Interviewer: The target is a DUF3168 domain-containing protein from Paraburkholderia: MSLKADIYAALVAILPNSHNVELPPDPTWPALVYTTHTDEESGWVMGGGYDLHTVTIAILGRDTDENTALRDQIVEAFEQMDDFLLVESEGDSNFEGAAAVYAYLIMIQLRTRRP

The starting binder is a nanobody: EVQLVESGGGLVQPGGSLRLSCAASGFIFSIFVMYWVRQAPGKGLEWVSEIDPIGGKAKYPDSVKGRFTISRDNAKNTLYLQMNSLRPEDTAVYYCAKDNPDSNRIEDLYRGQGTLVTVSS

Modelled complex:
């Protein structure tokens, strides 16, 4: 199973309302939306050919306590992945797509070895 | 539809400063890594700056480090580039760019129309 499929499976297991890149029409809350950015042969590779993947996950919801609980579940799930490197950054953000919806962002780095 | 509209370019003397802006719409701005890239006359695209979705970390190549500052305002869906100590070699069309999660190639980034910066006496 590819890394992208592993990411999707982990998020849907936490919240079925999980989407890559963009929300569906008429979205419901809470929702997770995420992107993956991959750096090849970055200056951060030690000892050879690795890819660094940054997964940026937005938790979008109206209940900040629920958003915090989702944040904890997401970090725990990614920390258990073999490819997990670190939580690079996280914090509150803005979402203007719907009234009274709060955003919390998590940036997680994964590292895969190139064959 | 993704739209990125750059502004703030112009003619400036060496040592001068300019501030570029980029208005973004049609996507969830706050979840994407954003970039400035540039293309000098007769040259390929060059990465100029990168900022994480939260705005906490920025990256620069050595050629602009210490002179250029990328920033973002997620409440206004706006990306900025402050350019100081400009040099003639900074002359280029500057593009605001949104990350393309399907490709690592600079040419595959989603770019606006660009804004021309000319650094000349």
């Amino acid at each position: 199973m590819s890394l992208k499929a592993d990411i999707y499976a982990a998020l849907v297991a936490i919240l079925p309302n999980s989407h890559n890149v963009e929300l569906p029409p008429d979205p419901t809350w809470p929702a997770l939306v995420y992107t993956t950015h991959t750096d090849e042969e970055s200056g951060w590779v030690m000892g050879g050919g690795y890819d660094l993947h940054t997964v940026t996950i937005a938790i979008l919801g109206r209940d900040t306590d629920e958003n915090t609980a989702l944040r904890d579940q997401i970090v725990e799930a990614f920390e258990q992945m073999d490819d997990f490197l670190l939580v690079e950054s996280e914090g509150d953000s803005n979402f203007e797509g719907a009234a009274a919806v709060y955003a919390y962002l998590i940036m997680i780095q994964l590292r895969t070895r190139r064959p | 539809e993704v739209q990125l509209v750059e502004s703030g370019g112009g003619l400036v003397q060496p040592g001068g400063s300019l501030r570029l802006s980029c208005a973004a719409s049609g996507f969830i701005f706050s979840i994407f890594v954003m970039y400035w890239v540039r293309q000098a006359p007769g040259k390929g695209l060059e990465w100029v700056s990168e900022i994480d979705p939260i705005g906490g970390k920025a990256k620069y190549p050595d050629s602009v480090k210490g002179r250029f500052t990328i920033s973002r305002d997620n409440a206004k869906n706006t990306l900025y580039l402050q350019m100081n100590s400009l040099r003639p070699e900074d002359t280029a069309v500057y593009y605001c760019a949104k990350d393309n999660p399907d490709s690592n190639r600079i040419e595959d980034l989603y770019r606006g129309q660009g804004t021309l910066v000319t650094v000349s006496s």

How does it sit, numbering each chain sequentially rather than by an antibody scheme?

Designer: All the structures and outcomes here are computed predictions, untested by experiment. The nanobody lies mainly against the target's strands. In CDR1, Ile28, Ile31 and Phe32 cover target Val21, Leu23, Val33 and Thr35. In CDR2, Asp52, Pro53 and Ile54 gather around target Met107, while Lys57 forms a salt bridge with target Glu88. In CDR3, Asp99 and Asn104 hydrogen-bond to target His37 and Glu40, respectively.

Interviewer: What does F32Y do in CDR1?

Designer: It is predicted to weaken binding. Phe32 rests against target Val21 and Thr35, whereas the tyrosine mutant cannot be placed reliably. The added hydroxyl may be hard to accommodate there. The starting design remains the running best.

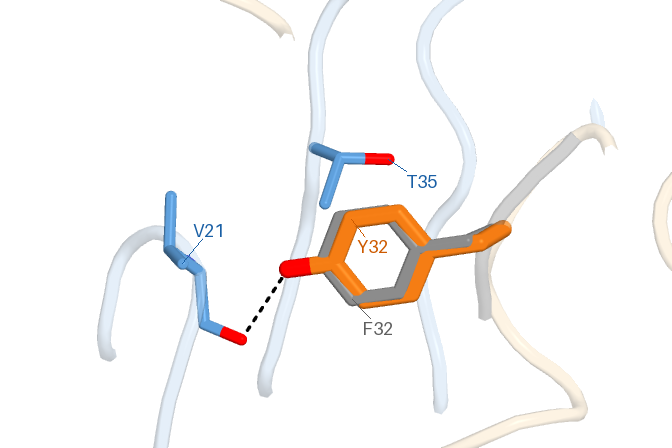
F32Y, with the old side chain gray, the new one orange, and target Val21 and Thr35 blue. Throughout, dashed lines are the polar contacts of just the one model drawn; some don't hold up in repeat predictions, and the text doesn't count them.

Interviewer: And N104G in CDR3?

Designer: The modelled interaction gets stronger, making this mutant the running best. Asn104 touches and hydrogen-bonds to target Glu40, while glycine makes no lasting contact. The contacts don't explain the gain, though glycine might let the loop settle more comfortably.

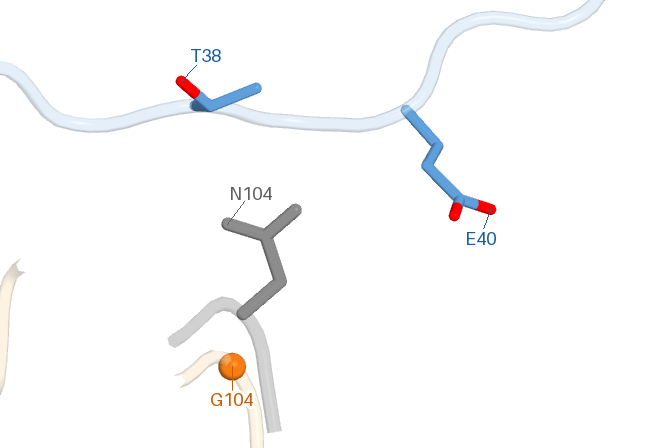
N104G beside target Thr38 and Glu40.

Interviewer: With that carried forward, what about F32N?

Designer: It is expected to hurt badly. Small, polar asparagine replaces the ring that lies on target Val21 and Thr35, and no dependable pose emerges. Together with tyrosine, this suggests a preference for a wholly nonpolar side chain.

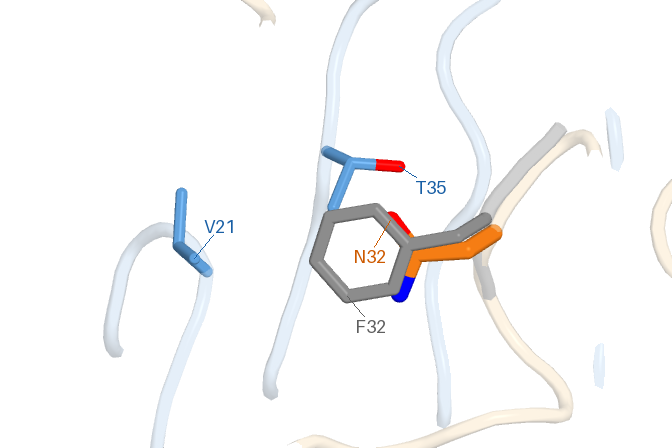
F32N near target Val21 and Thr35.

Interviewer: How does I28V fare in CDR1?

Designer: The modelled interaction gets weaker. Like isoleucine, valine touches target Leu23 and Val33, but it falls short of Phe95. Being a carbon smaller, it probably covers less of this hydrophobic patch.

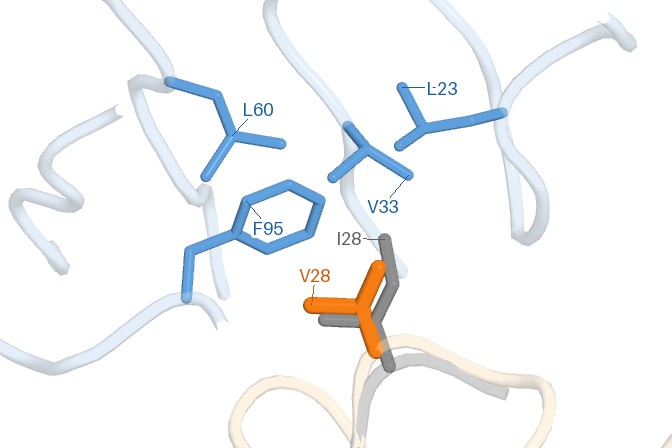
I28V with target Leu23, Val33, Leu60 and Phe95.

Interviewer: What about I31F, in the same loop?

Designer: It is predicted to impair binding severely. Ile31 nestles against target Val33, Tyr34, Thr35 and Thr56, with a backbone hydrogen bond to Thr35. The mutant's placement is uncertain, perhaps because the ring is too bulky for that space.

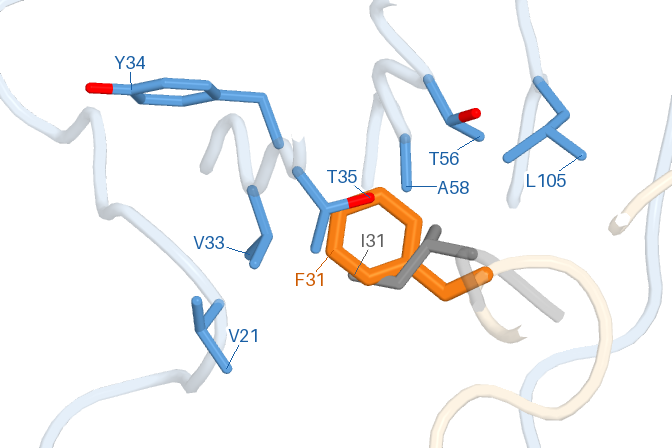
I31F amid target Val33, Tyr34, Thr35 and Thr56.

Interviewer: And P53F in CDR2?

Designer: The modelled interaction gets much weaker. Proline sits on target Thr56 and Met107, while phenylalanine yields no trustworthy arrangement. Proline's compactness, its restraint on the backbone, or both may matter.

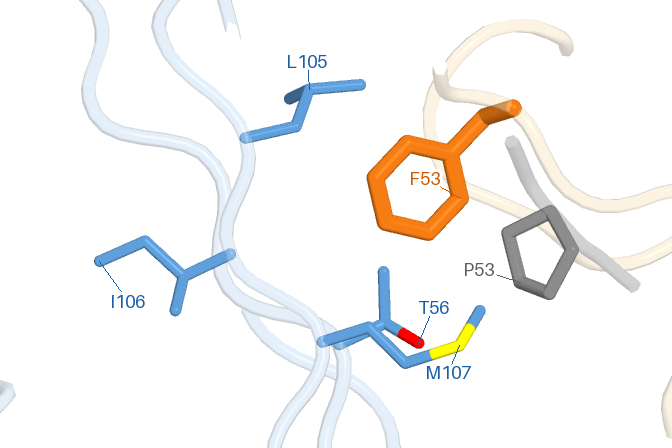
P53F near target Thr56, Leu105 and Met107.

Interviewer: What happens with I28F?

Designer: This mutation is predicted to strengthen binding, and it joins N104G in the running best. The ring gives up target Leu23, keeps Val33 and Phe95, and reaches Ala58 and Leu60. Binder Ile31 also picks up target Leu105. Set against valine, this suggests that the patch rewards broader hydrophobic coverage.

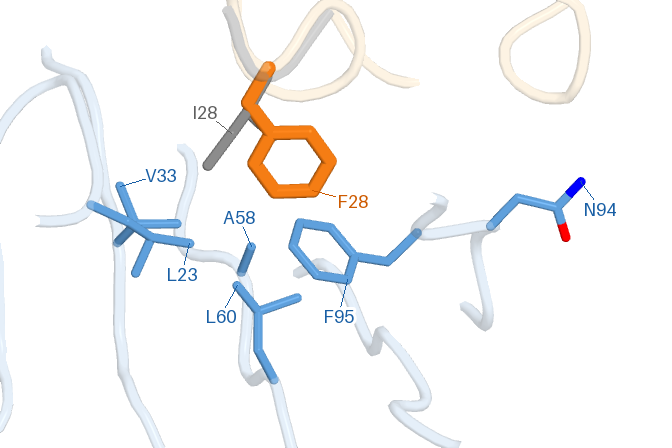
I28F among target Leu23, Val33, Ala58, Leu60 and Phe95.

Interviewer: What does D99S do in CDR3?

Designer: It is predicted to weaken binding greatly. Serine loses aspartate's hydrogen bond to target His37 and finds no stable partner, although binder Pro101 gains contact with target Val21. Aspartate may matter through that bond, its charge or its influence on loop shape.

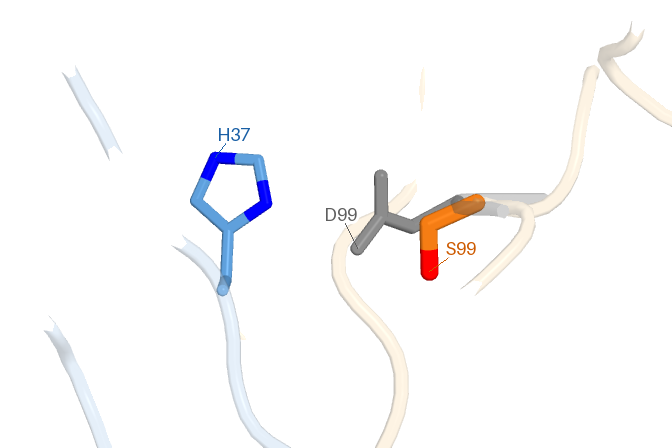
D99S beside target His37.

Interviewer: How about I54Y in CDR2?

Designer: That is expected to hurt. Isoleucine lies against target Ser89, Leu105 and Met107. Tyrosine trades target Leu105 for Glu90 and Gly91, so the larger ring may be pushed from a hydrophobic spot onto more polar surface.

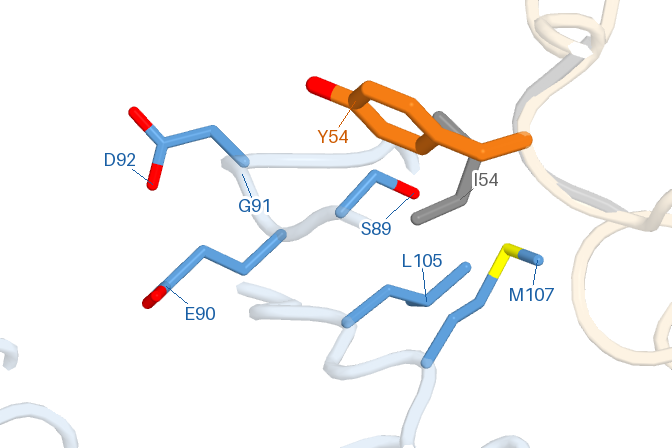
I54Y with target Ser89, Glu90, Gly91, Leu105 and Met107.

Interviewer: And V33S, in the binder's CDR1?

Designer: The modelled interaction gets far weaker. Valine presses against target His37, which serine only grazes. Binder Ile31 also loses target Leu105, and a new hydrogen bond from binder Ser30 to target Ser93 apparently cannot compensate. Valine's nonpolar bulk seems important here.

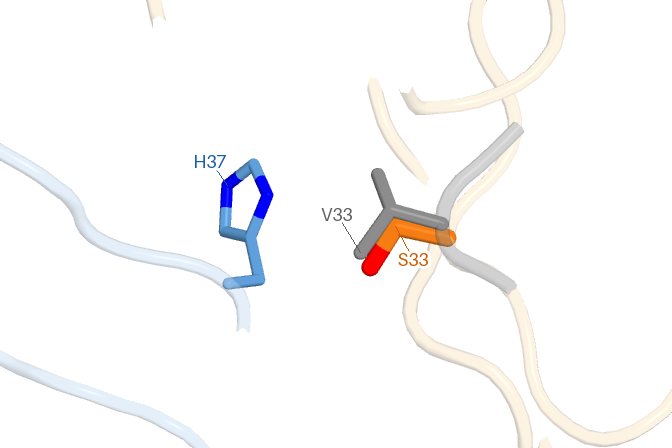
Binder mutation V33S next to target His37.

Interviewer: What comes of I54Q?

Designer: Predicted binding is essentially unchanged, so the running best keeps isoleucine. Glutamine preserves the packing against target Leu105 and Met107, and hydrogen-bonds to Ser89 instead of simply touching it. A flexible polar chain seems easier to house here than tyrosine's ring.

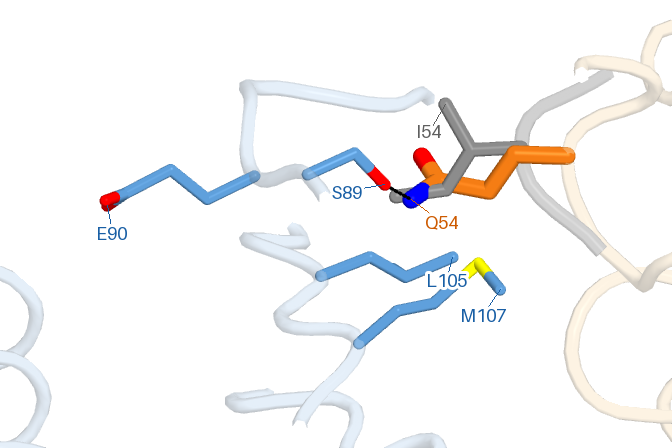
I54Q alongside target Ser89, Leu105 and Met107.

Interviewer: What about D52G, also in CDR2?

Designer: It is predicted to impair binding sharply. Aspartate touches target Met107 but sits near the similarly charged Glu88. Glycine holds no contact, and binder Ile54 shifts from target Ser89 to Thr56. Any relief from repulsion seems outweighed, possibly by a looser loop.

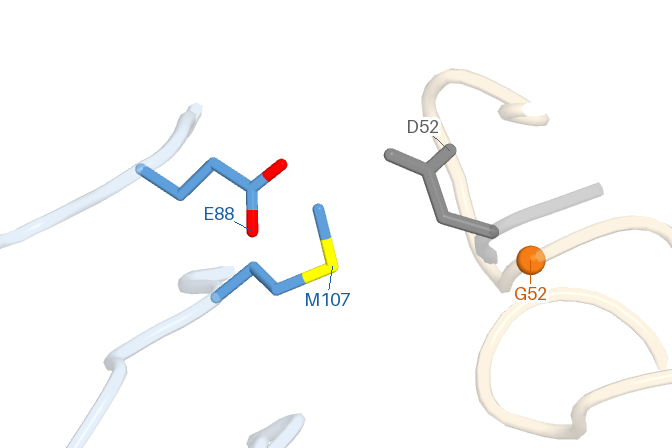
D52G near target Glu88 and Met107.

Interviewer: How does I31L fare?

Designer: The modelled interaction gets weaker. Leucine retains the backbone hydrogen bond to target Thr35 and most of the packing, but loses target Leu105, while binder Ser30 gains a hydrogen bond to target Ser93. Since leucine and isoleucine are isomers, the position of the branch probably matters.

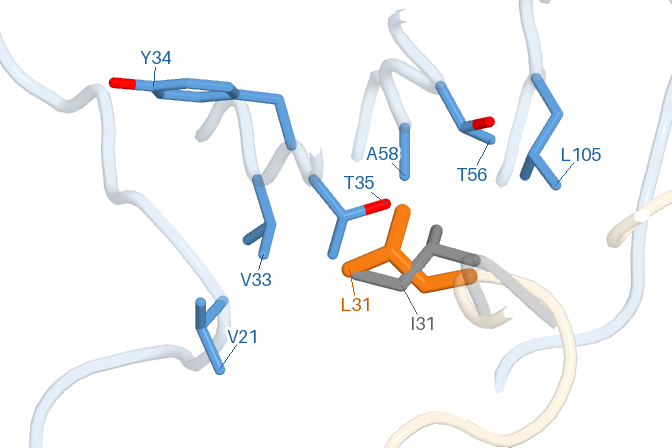
I31L with target Val33, Thr35, Thr56 and Leu105.

Interviewer: And I31M?

Designer: It is expected to hurt a great deal. Methionine keeps the backbone bond but exchanges target Leu105 for Ala58, and binder Ile54 loses Leu105 too. Phenylalanine, leucine and methionine are all hydrophobic, so this site appears to select for isoleucine's shape.

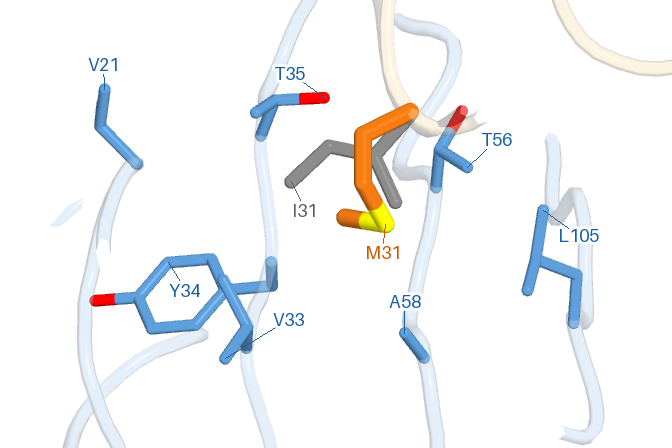
I31M amid target Thr35, Thr56, Ala58 and Leu105.

Interviewer: What does P101T do in CDR3?

Designer: It is predicted to improve binding and enters the running best. Proline only brushes target Lys4, Val21 and Thr36, and threonine just skims Lys4, so the benefit probably comes from rearrangement elsewhere. Binder Asn100 now meets target Val21, binder Asp102 gains a backbone hydrogen bond to target Lys4, and binder Phe28 reaches target Leu105.

Meanwhile, binder Ile54 loses target Ser89 and Leu105, and binder Asp99 loses its bond to target His37. That bond alone may therefore not explain D99S.

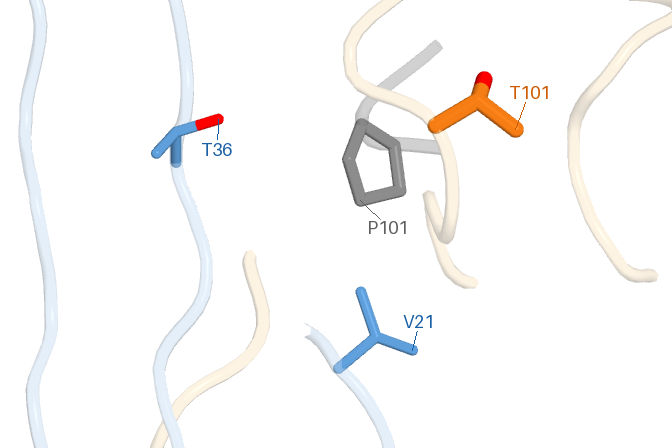
P101T beside target Val21 and Thr36.

Interviewer: From there, what about the neighbouring D102N?

Designer: This mutation is predicted to weaken binding. Aspartate forms a salt bridge with target Lys4, hydrogen-bonds to Thr36 and Thr38, and touches His37. Asparagine keeps only the backbone bond to target Lys4 and the contacts with Thr36. The two are similar in size, suggesting that the charged carboxylate holds this network together.

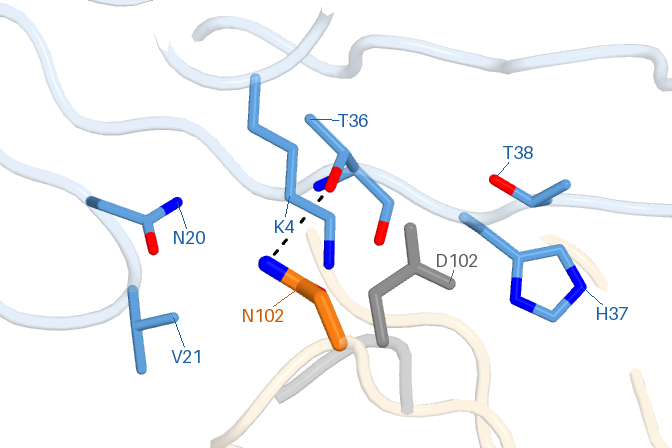
D102N among target Lys4, Thr36, His37 and Thr38.

Interviewer: And K59R in CDR2?

Designer: The modelled interaction gets weaker, so lysine stays. Both side chains form a salt bridge with target Asp39, and the contacts leave the difference unexplained.

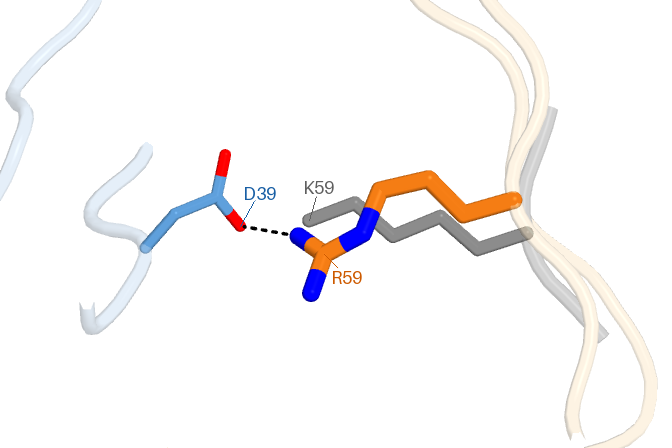
K59R next to target Asp39.

Interviewer: Which design comes out best overall?

Designer: The I28F/P101T/N104G mutant, whose modelled interaction is much stronger than the starting design's and whose interface is predicted with confidence: EVQLVESGGGLVQPGGSLRLSCAASGFFFSIFVMYWVRQAPGKGLEWVSEIDPIGGKAKYPDSVKGRFTISRDNAKNTLYLQMNSLRPEDTAVYYCAKDNTDSGRIEDLYRGQGTLVTVSS

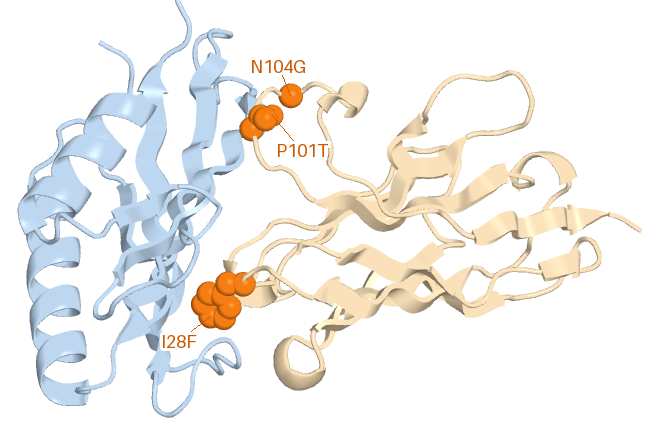
The final complex, with the target pale blue, the binder pale orange, and side chains that differ from the start as orange spheres.

Interviewer: What does this target want from a binder?

Designer: The predictions favor a closely fitted hydrophobic CDR1. That means Phe28 on the patch around target Leu60 and Phe95, Ile31 against target Thr35 and Leu105, Phe32 on target Val21, and binder Val33 on target His37. In CDR2, they favor keeping Asp52 and placing compact Pro53 on target Met107, with either isoleucine or glutamine at position 54.

Around that core, they favor complementary charges, with binder Lys57, Lys59 and Asp102 facing target Glu88, Asp39 and Lys4, respectively, though no mutant probes Lys57. CDR3 does best with Asp99, Thr101 and Gly104, perhaps for the shape they give the loop.

They argue against reshaping binder Ile31, shrinking position 28, adding polarity at 32 or 33, putting aromatic rings at 53 or 54, swapping Lys59 for arginine, and removing the aspartates at 52, 99 or 102.